# Tuning a nanobody against a Cro/CI family regulator

The starting design is a 120-residue nanobody that lies across helices and loops of its target, a Cro/CI family transcriptional regulator from Betaproteobacteria. It uses its framework as well as its three binding loops, CDR1 to CDR3. None of these binders was made or tested, so every structure and outcome is a prediction.

Target sequence: MVRSHLVELMRRHYLKATELARLANVNRSTVAALTRDRATRVDLSALERICTVLGCGLGDLLEIVPDEPRQNDNPPTARAT

Starting nanobody: QVKLQQSGGGLVQPGGSLRLSCAASESIANFNAVGWYRQAPGNQRELVATIFNREYIFYADSVKGRFTISRDNAKNTVYLQMNNLEPGDTAVYYCNLDKTGSIHSGLGYWGQGTQVTVSS

Backbone model:
Amino acid sequence: MVRSHLVELMRRHYLKATELARLANVNRSTVAALTRDRATRVDLSALERICTVLGCGLGDLLEIVPDEPRQNDNPPTARAT
Amino acid sequence: QVKLQQSGGGLVQPGGSLRLSCAASESIANFNAVGWYRQAPGNQRELVATIFNREYIFYADSVKGRFTISRDNAKNTVYLQMNNLEPGDTAVYYCNLDKTGSIHSGLGYWGQGTQVTVSS
């Protein structure tokens, strides 16, 4: 899975999401999505602007991590064909 | 290890001005972020002003138009010019210099703090 480190980067600088959005000239919804585990699509130009402002690379903002194991009694099998 | 030395604080009347300085023991030209933070008693530390990536300047809403951050790379020094000071600006002010944009690298460097007191 892809994990965003934007929360950690903002916390490191005591920077609020609304403030980052203004500084990087990106939509507040884009910043909000990157601070949650639900971002599935992000504009590449928005990623570029955020990284440029923060002085980081894409690999500092986004990381490929192992998926969390999904543990339940009945795995979802009906849709996987 | 970067060492930071702060100066320029003190007691001032409302409407007055102070200039804070933060001198680094090494070059700051390539630091990812250089900035000023403050903490009043009983409060969390808060961001006041920061220069991100050498050129992107941020100010907290409470200080916009009154405070100006700057740096002098030849002197390895970061400044905060504080004008039209209010009692609500009373706090210990800290400079912070951060070499990297990575959360996996070491933390930034903090100055020792300087007291700013605004009272009539």

Numbering runs sequentially along each chain, without an antibody scheme. The nanobody's framework residues Tyr37, Arg45, Leu47 and Trp110 gather around target Tyr14. In CDR2, Phe52 and Phe58 cover target Leu15 and Leu23. Binder Asn32 and Asn53 hydrogen-bond to the backbone of target Leu54 and Thr52, respectively. CDR3 holds target Arg12 through backbone hydrogen bonds and a salt bridge from Asp98.

## 1. What does Gly106→Tyr do in CDR3?

It is predicted to be neutral, and the starting design stays. Gly106 makes a backbone hydrogen bond to target Arg12, whereas tyrosine rests against that arginine instead. One interaction may simply pay for the loss of the other.

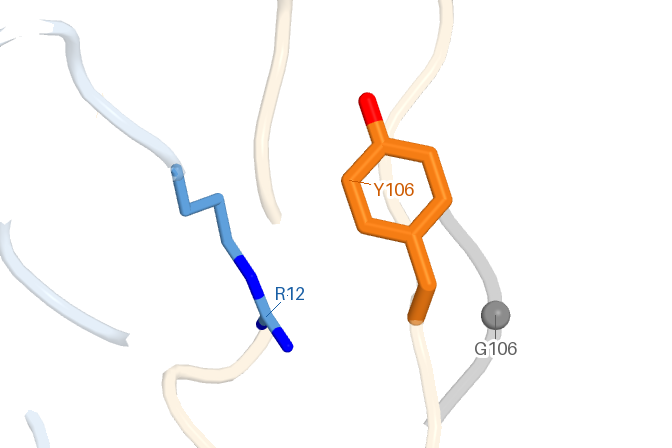
Gly106→Tyr beside target Arg12, with the old residue in gray, the new one in orange and the target in blue. In every panel, a dashed line is a polar contact in that particular model; the text follows the consensus of the predictions, so the two can differ.

## 2. How do Tyr56→Phe and Ile57→Tyr fare in CDR2?

The variant ranks better and becomes the best design so far. Phe56 keeps the tyrosine's contacts with target Thr52 and Val53, so the hydroxyl seems dispensable on this largely nonpolar patch. Position 57 only grazes target Leu23, before and after.

Over in CDR3, Asp98 gains packing against target Arg12, and Thr100 gains a hydrogen bond to target His13. Neither substitution can be credited alone.

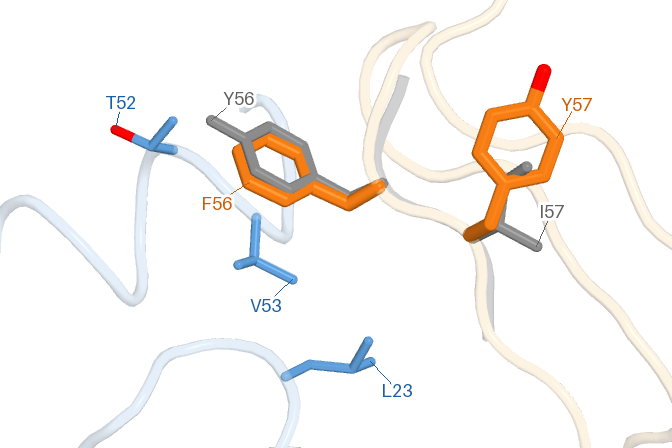
Tyr56→Phe and Ile57→Tyr with target Leu23, Thr52 and Val53.

## 3. What if Thr100→Ser accompanies Gly106→Tyr?

The modelled interface improves, and both substitutions are carried forward. Ser100 gives up the hydrogen bond to target His13 and just brushes target Arg12. Gly106 has no consistent contact by this stage, so Tyr106 adds packing against that arginine, a common partner for aromatic rings.

Binder Asp98 loses its salt bridge and packing with target Arg12, while the Ile103 backbone gains a hydrogen bond there. Binder Asn32 and Phe58 recover their contacts with target Leu54 and Leu15. The benefit could come from the serine, from the tyrosine in its new setting, or from both.

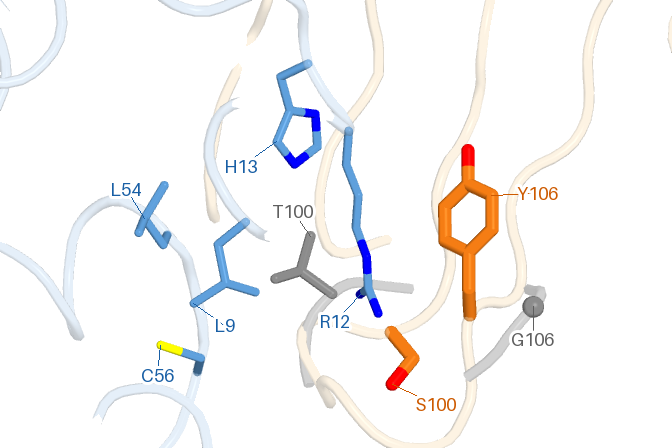
Thr100→Ser and Gly106→Tyr with target residues including Arg12 and His13.

## 4. What comes of Ala33→Ser, Tyr57→Asn and Ile103→Leu?

This variant ranks far worse and is dropped. It cannot be placed reliably on the target, so its contacts are unknown. Beforehand, Ala33 and Tyr57 are peripheral, but Ile103 in CDR3 sits against target His5, Glu8, Leu9 and Asp60. Leucine branches differently and might fit less well, though the other substitutions could also be responsible.

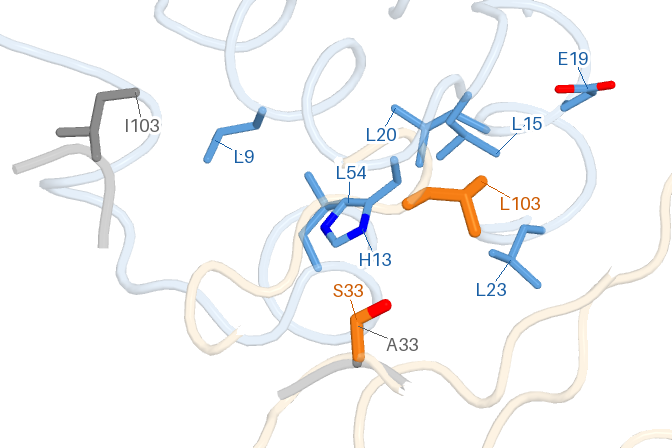
Ile103→Leu and Ala33→Ser laid onto the earlier pose, with target residues including Leu9 and His13.

## 5. Where do Phe56→Tyr, Phe58→Ala and Ser105→Asn lead?

The modelled interface deteriorates sharply, and none is kept. The nanobody shifts: residue 56 leaves target Thr52 and Val53 for target Leu15, Glu19 and Leu23, the patch Phe58 had covered, and hydrogen-bonds to the backbone of target Tyr14. Ala58 now meets that tyrosine, while framework Tyr37 loses both it and target His13. Position 105 has no lasting contact either way.

Possibly one ring is filling the vacancy left by another, pulling the framework out of place.

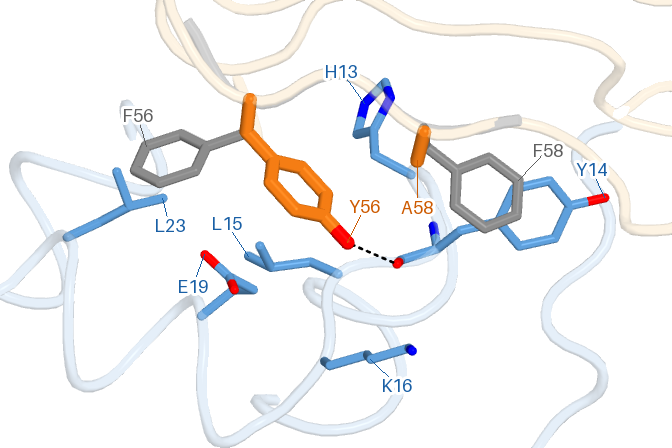
Phe56→Tyr and Phe58→Ala near target Tyr14, Leu15, Glu19 and Leu23, with the old binder laid onto the new pose.

## 6. What is the effect of Phe52→Asn with Ile103→Tyr?

The pair is predicted to be strongly deleterious and is discarded. No dependable binding arrangement emerges. Phe52 had covered target His13, Leu15, Leu23 and Val53, a mostly hydrophobic surface that a small amide would probably cover poorly. Tyrosine may also be too bulky for the site Ile103 occupies. Either could explain the result.

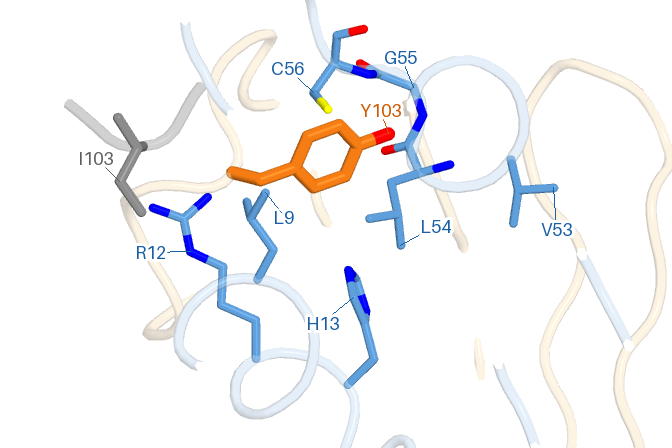
Ile103→Tyr laid onto the earlier pose, with target residues including Leu9, Arg12 and His13.

## 7. How about Asn32→Tyr and Ser102→Ala?

Together they rank far worse and are set aside, with the nanobody's position left uncertain. Asn32 in CDR1 had hydrogen-bonded to the backbone of target Leu54, right against target Gly55, where a large ring may not fit. Ser102 had bound target Arg12 through its backbone, which alanine retains. That casts more suspicion on the tyrosine, without isolating it.

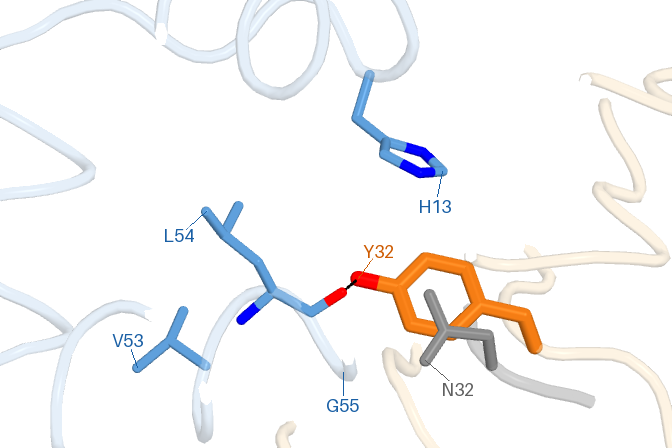
Asn32→Tyr with target His13, Val53, Leu54 and Gly55.

## 8. What does Phe58→Ala do alone?

It is predicted to be very harmful, and Phe58 stays for now. The ring had lain across target Leu15, Glu19 and Leu23, and without it the nanobody finds no convincing placement. A methyl group covers much less surface, which suggests that this particular design relies on the ring's packing.

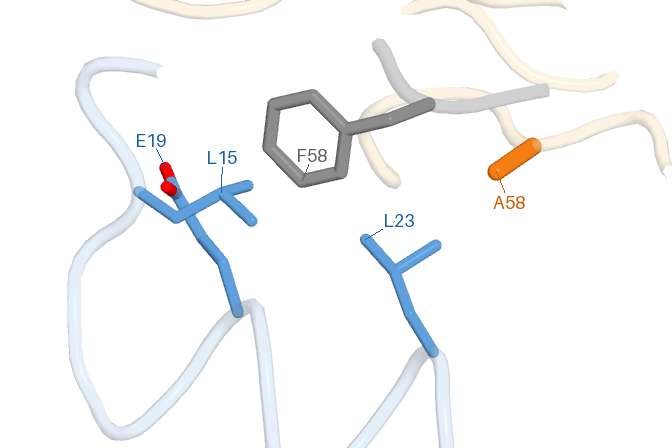
Phe58→Ala with target Leu15, Glu19 and Leu23.

## 9. How does CDR1 respond to Asn32→Ser?

The substitution is predicted to be harmless, but it is not adopted. Serine loses the hydrogen bond to target Leu54 and only skims that residue and target Gly55. The bond therefore looks optional when the replacement is small and polar.

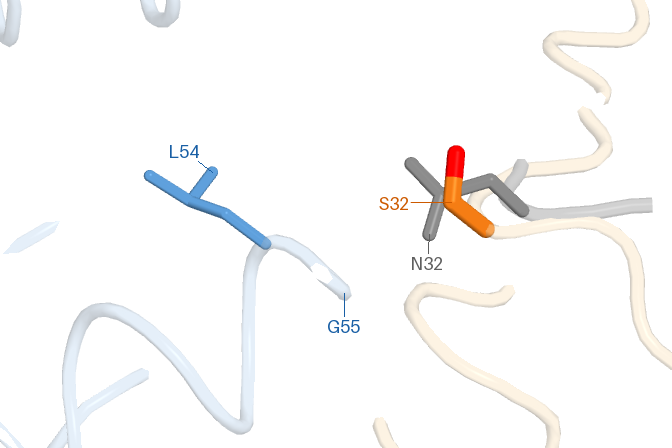
Asn32→Ser beside target Leu54 and Gly55.

## 10. Does Tyr57→Phe make a difference?

The variant ranks about the same, so tyrosine remains. Both rings make only glancing contact with target Leu23, and the hydroxyl appears to matter little. Neighbouring binder Phe58 loses its contact with target Leu15 at no evident cost.

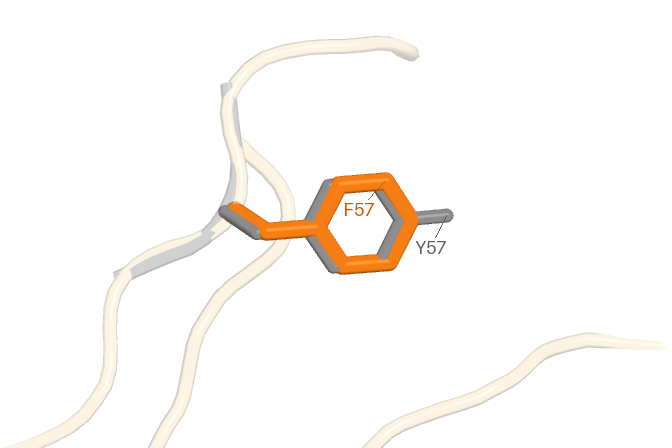
Tyr57→Phe, with no target residue near enough to draw.

## 11. What happens with Phe52→Asp and Phe58→Met?

The modelled interface deteriorates badly, and the pair is rejected. There is no trustworthy placement to inspect, but both rings had covered target Leu15 and Leu23. Burying a charged aspartate against leucines should be costly, and flexible methionine may not stand in for a flat ring here. Their effects cannot be separated.

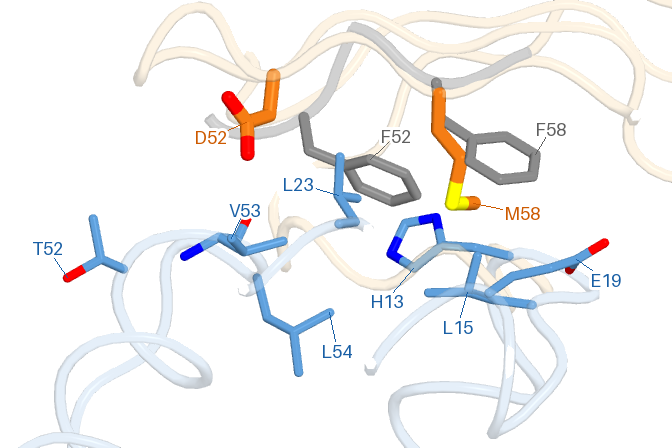
Phe52→Asp and Phe58→Met laid onto the earlier pose, with target residues including His13, Leu15 and Leu23.

## 12. What about Asn32→Ile?

It ranks far worse, so asparagine is retained. Isoleucine still meets target Gly55 but loses the hydrogen bond to target Leu54. In CDR3, the backbone bond from Ile103 to target Arg12 also disappears.

Serine gives up the same Leu54 bond harmlessly, so the likelier problem is a branched, nonpolar side chain pressed against the target's polar backbone.

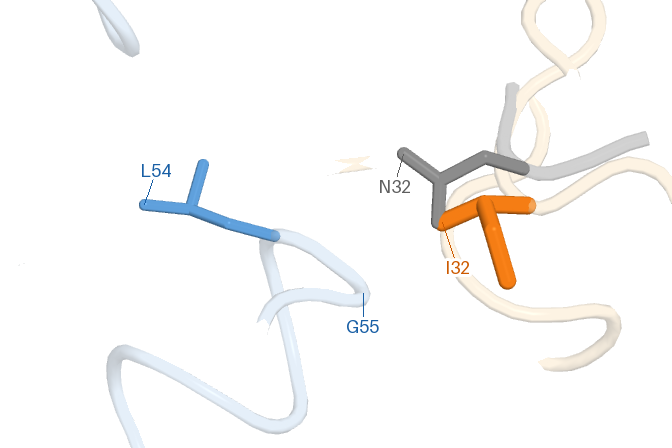
Asn32→Ile beside target Leu54 and Gly55.

## 13. How do Asn32→Asp and Phe56→Asp play out?

They are predicted to be severely deleterious and are not kept. The nanobody has no well-defined position on the target. At residue 32, aspartate lacks the amide that can donate a hydrogen bond, and its charge may repel the target's backbone oxygens. At residue 56, a charge replaces the ring that covered target Thr52 and Val53. Both are plausible causes.

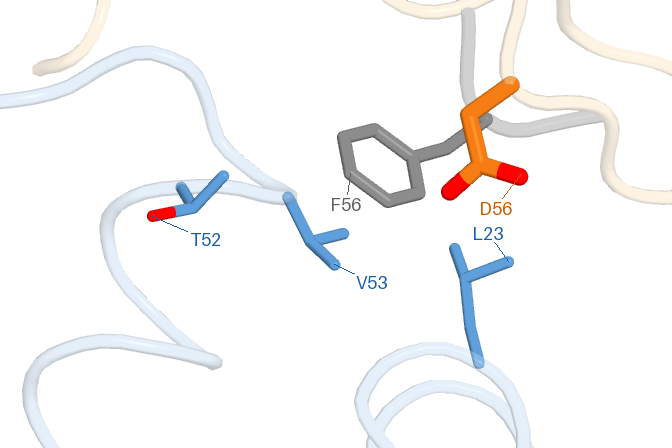
Phe56→Asp laid onto the earlier pose, with target Leu23, Thr52 and Val53.

## 14. What follows from Gly108→Asn?

This substitution is predicted to be beneficial, giving a new best design so far. Neither residue makes sustained contact with the target, so the contacts do not explain the gain. Replacing a flexible glycine might steady CDR3, but that is conjecture.

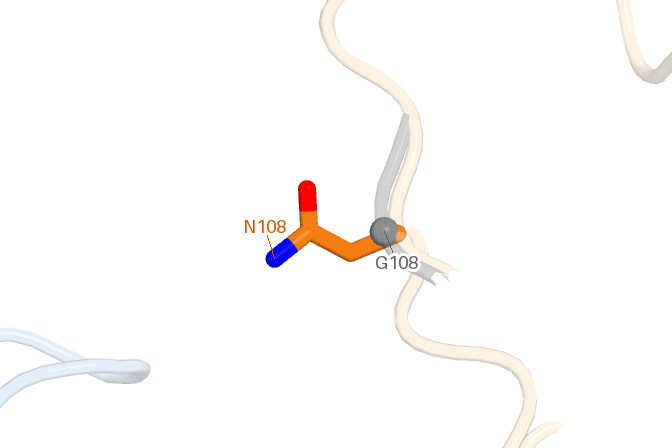
Gly108→Asn, with no target residue close enough to show.

## 15. How does CDR3 take Gly101→Pro?

The change is predicted to be neutral, and glycine stays. Gly101 lightly contacts the target around Leu9, Arg12 and Leu54, whereas proline has no regular partner.

Elsewhere, binder Asn32 moves its hydrogen bond from the backbone of target Leu54 to that of Gly55. Binder Phe58 trades target Leu15 for Arg22, and Phe52 loses target Val53. These gains and losses seem to balance.

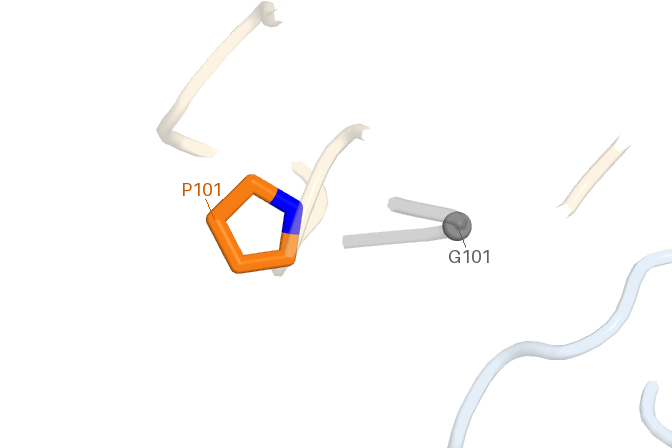
Gly101→Pro with the old binder laid onto the new pose and no target residue near enough to draw.

## 16. And if Ser105→Tyr joins Gly101→Pro?

The ranking is again essentially unchanged, and neither is adopted. Like serine, Tyr105 only grazes target Arg12. The rearrangements seen with proline alone recur, along with a new hydrogen bond from the binder's Tyr59 backbone to target Arg22. The added ring apparently finds little to cover.

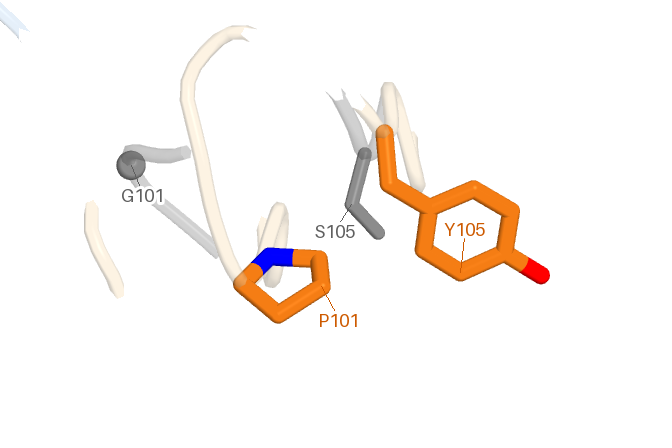
Gly101→Pro and Ser105→Tyr with the old binder laid onto the new pose and no target residue close enough to show.

## 17. What do Ala29→Ser, Phe58→Ala and Lys99→Thr do together?

The variant ranks better, and all three are kept. Positions 29 in CDR1 and 99 in CDR3 have no persistent target contact before or after. Ala58 only brushes target Leu15, Glu19 and Leu23, but the backbones of its neighbours gain hydrogen bonds: Tyr57 to target Arg22 and Tyr59 to target Glu19. Removing the ring may let this stretch approach the target helix.

There are apparent costs. Binder Tyr37 loses target His13, Phe52 loses target Leu23, and Asp61 comes near the similarly charged target Glu19. Since Phe58→Ala alone ranks far worse in variant 8, its effect seems to depend on context, perhaps on Ser29, Thr99 or the inherited Asn108.

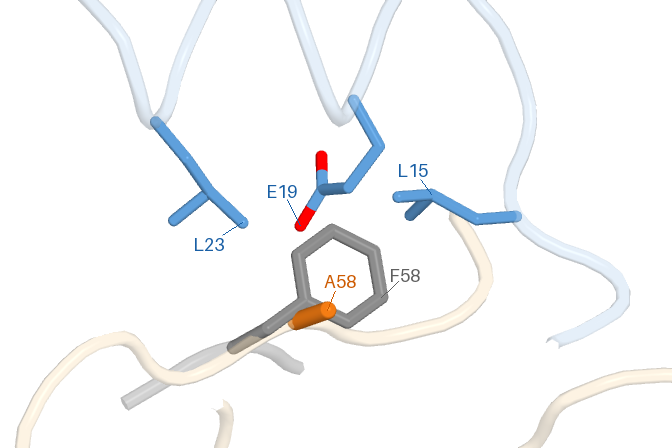
Phe58→Ala facing target Leu15, Glu19 and Leu23.

## The resulting design

Variant 17 is the overall best, ranking far better than the start with a confidently predicted interface. It carries Ala29→Ser, Tyr56→Phe, Ile57→Tyr, Phe58→Ala, Lys99→Thr, Thr100→Ser, Gly106→Tyr and Gly108→Asn.

Final sequence: QVKLQQSGGGLVQPGGSLRLSCAASESISNFNAVGWYRQAPGNQRELVATIFNREFYAYADSVKGRFTISRDNAKNTVYLQMNNLEPGDTAVYYCNLDTSGSIHSYLNYWGQGTQVTVSS

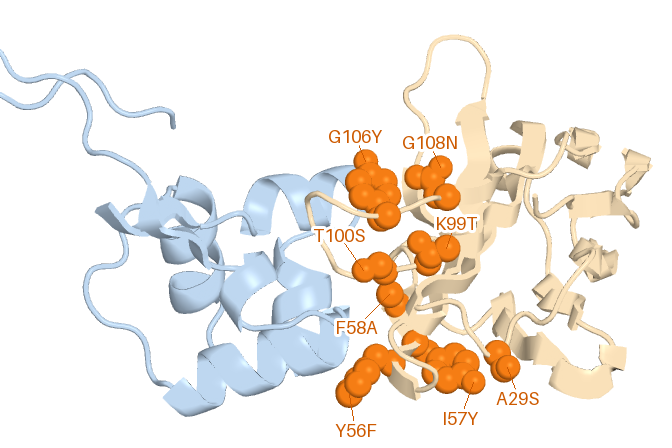
The final complex, with the target in pale blue, the binder in pale orange and side chains that differ from the start as orange spheres.

## What this target wants from a binder

The predictions favor hydrophobic cover: binder Phe52 on target His13 and Leu15, Phe56 on target Leu23, Thr52 and Val53, and Ile103 on target His5 and Leu9. Framework Tyr37, Arg45, Leu47 and Trp110 still surround target Tyr14, although they were never varied.

They also favor polar partners around that core. Target Arg12 receives a salt bridge from binder Asp98, backbone hydrogen bonds from Ser100 and Ser102, and packing from Tyr106. Target Glu19 and Arg22 bond to the CDR2 backbone, and Glu19 also pairs with binder Lys64. Near target Gly55, binder Asn32 and Asn53 bond to backbone, and position 32 does best with a small, uncharged polar residue.

The predictions argue against bulky or nonpolar residues at binder position 32. With less certainty, because these came in combinations, they disfavor small polar or acidic replacements for Phe52 and Phe56, and leucine or tyrosine in place of Ile103. Alanine at position 58 is favored in only one of the settings tried, so removing that ring should be judged together with the rest of the sequence.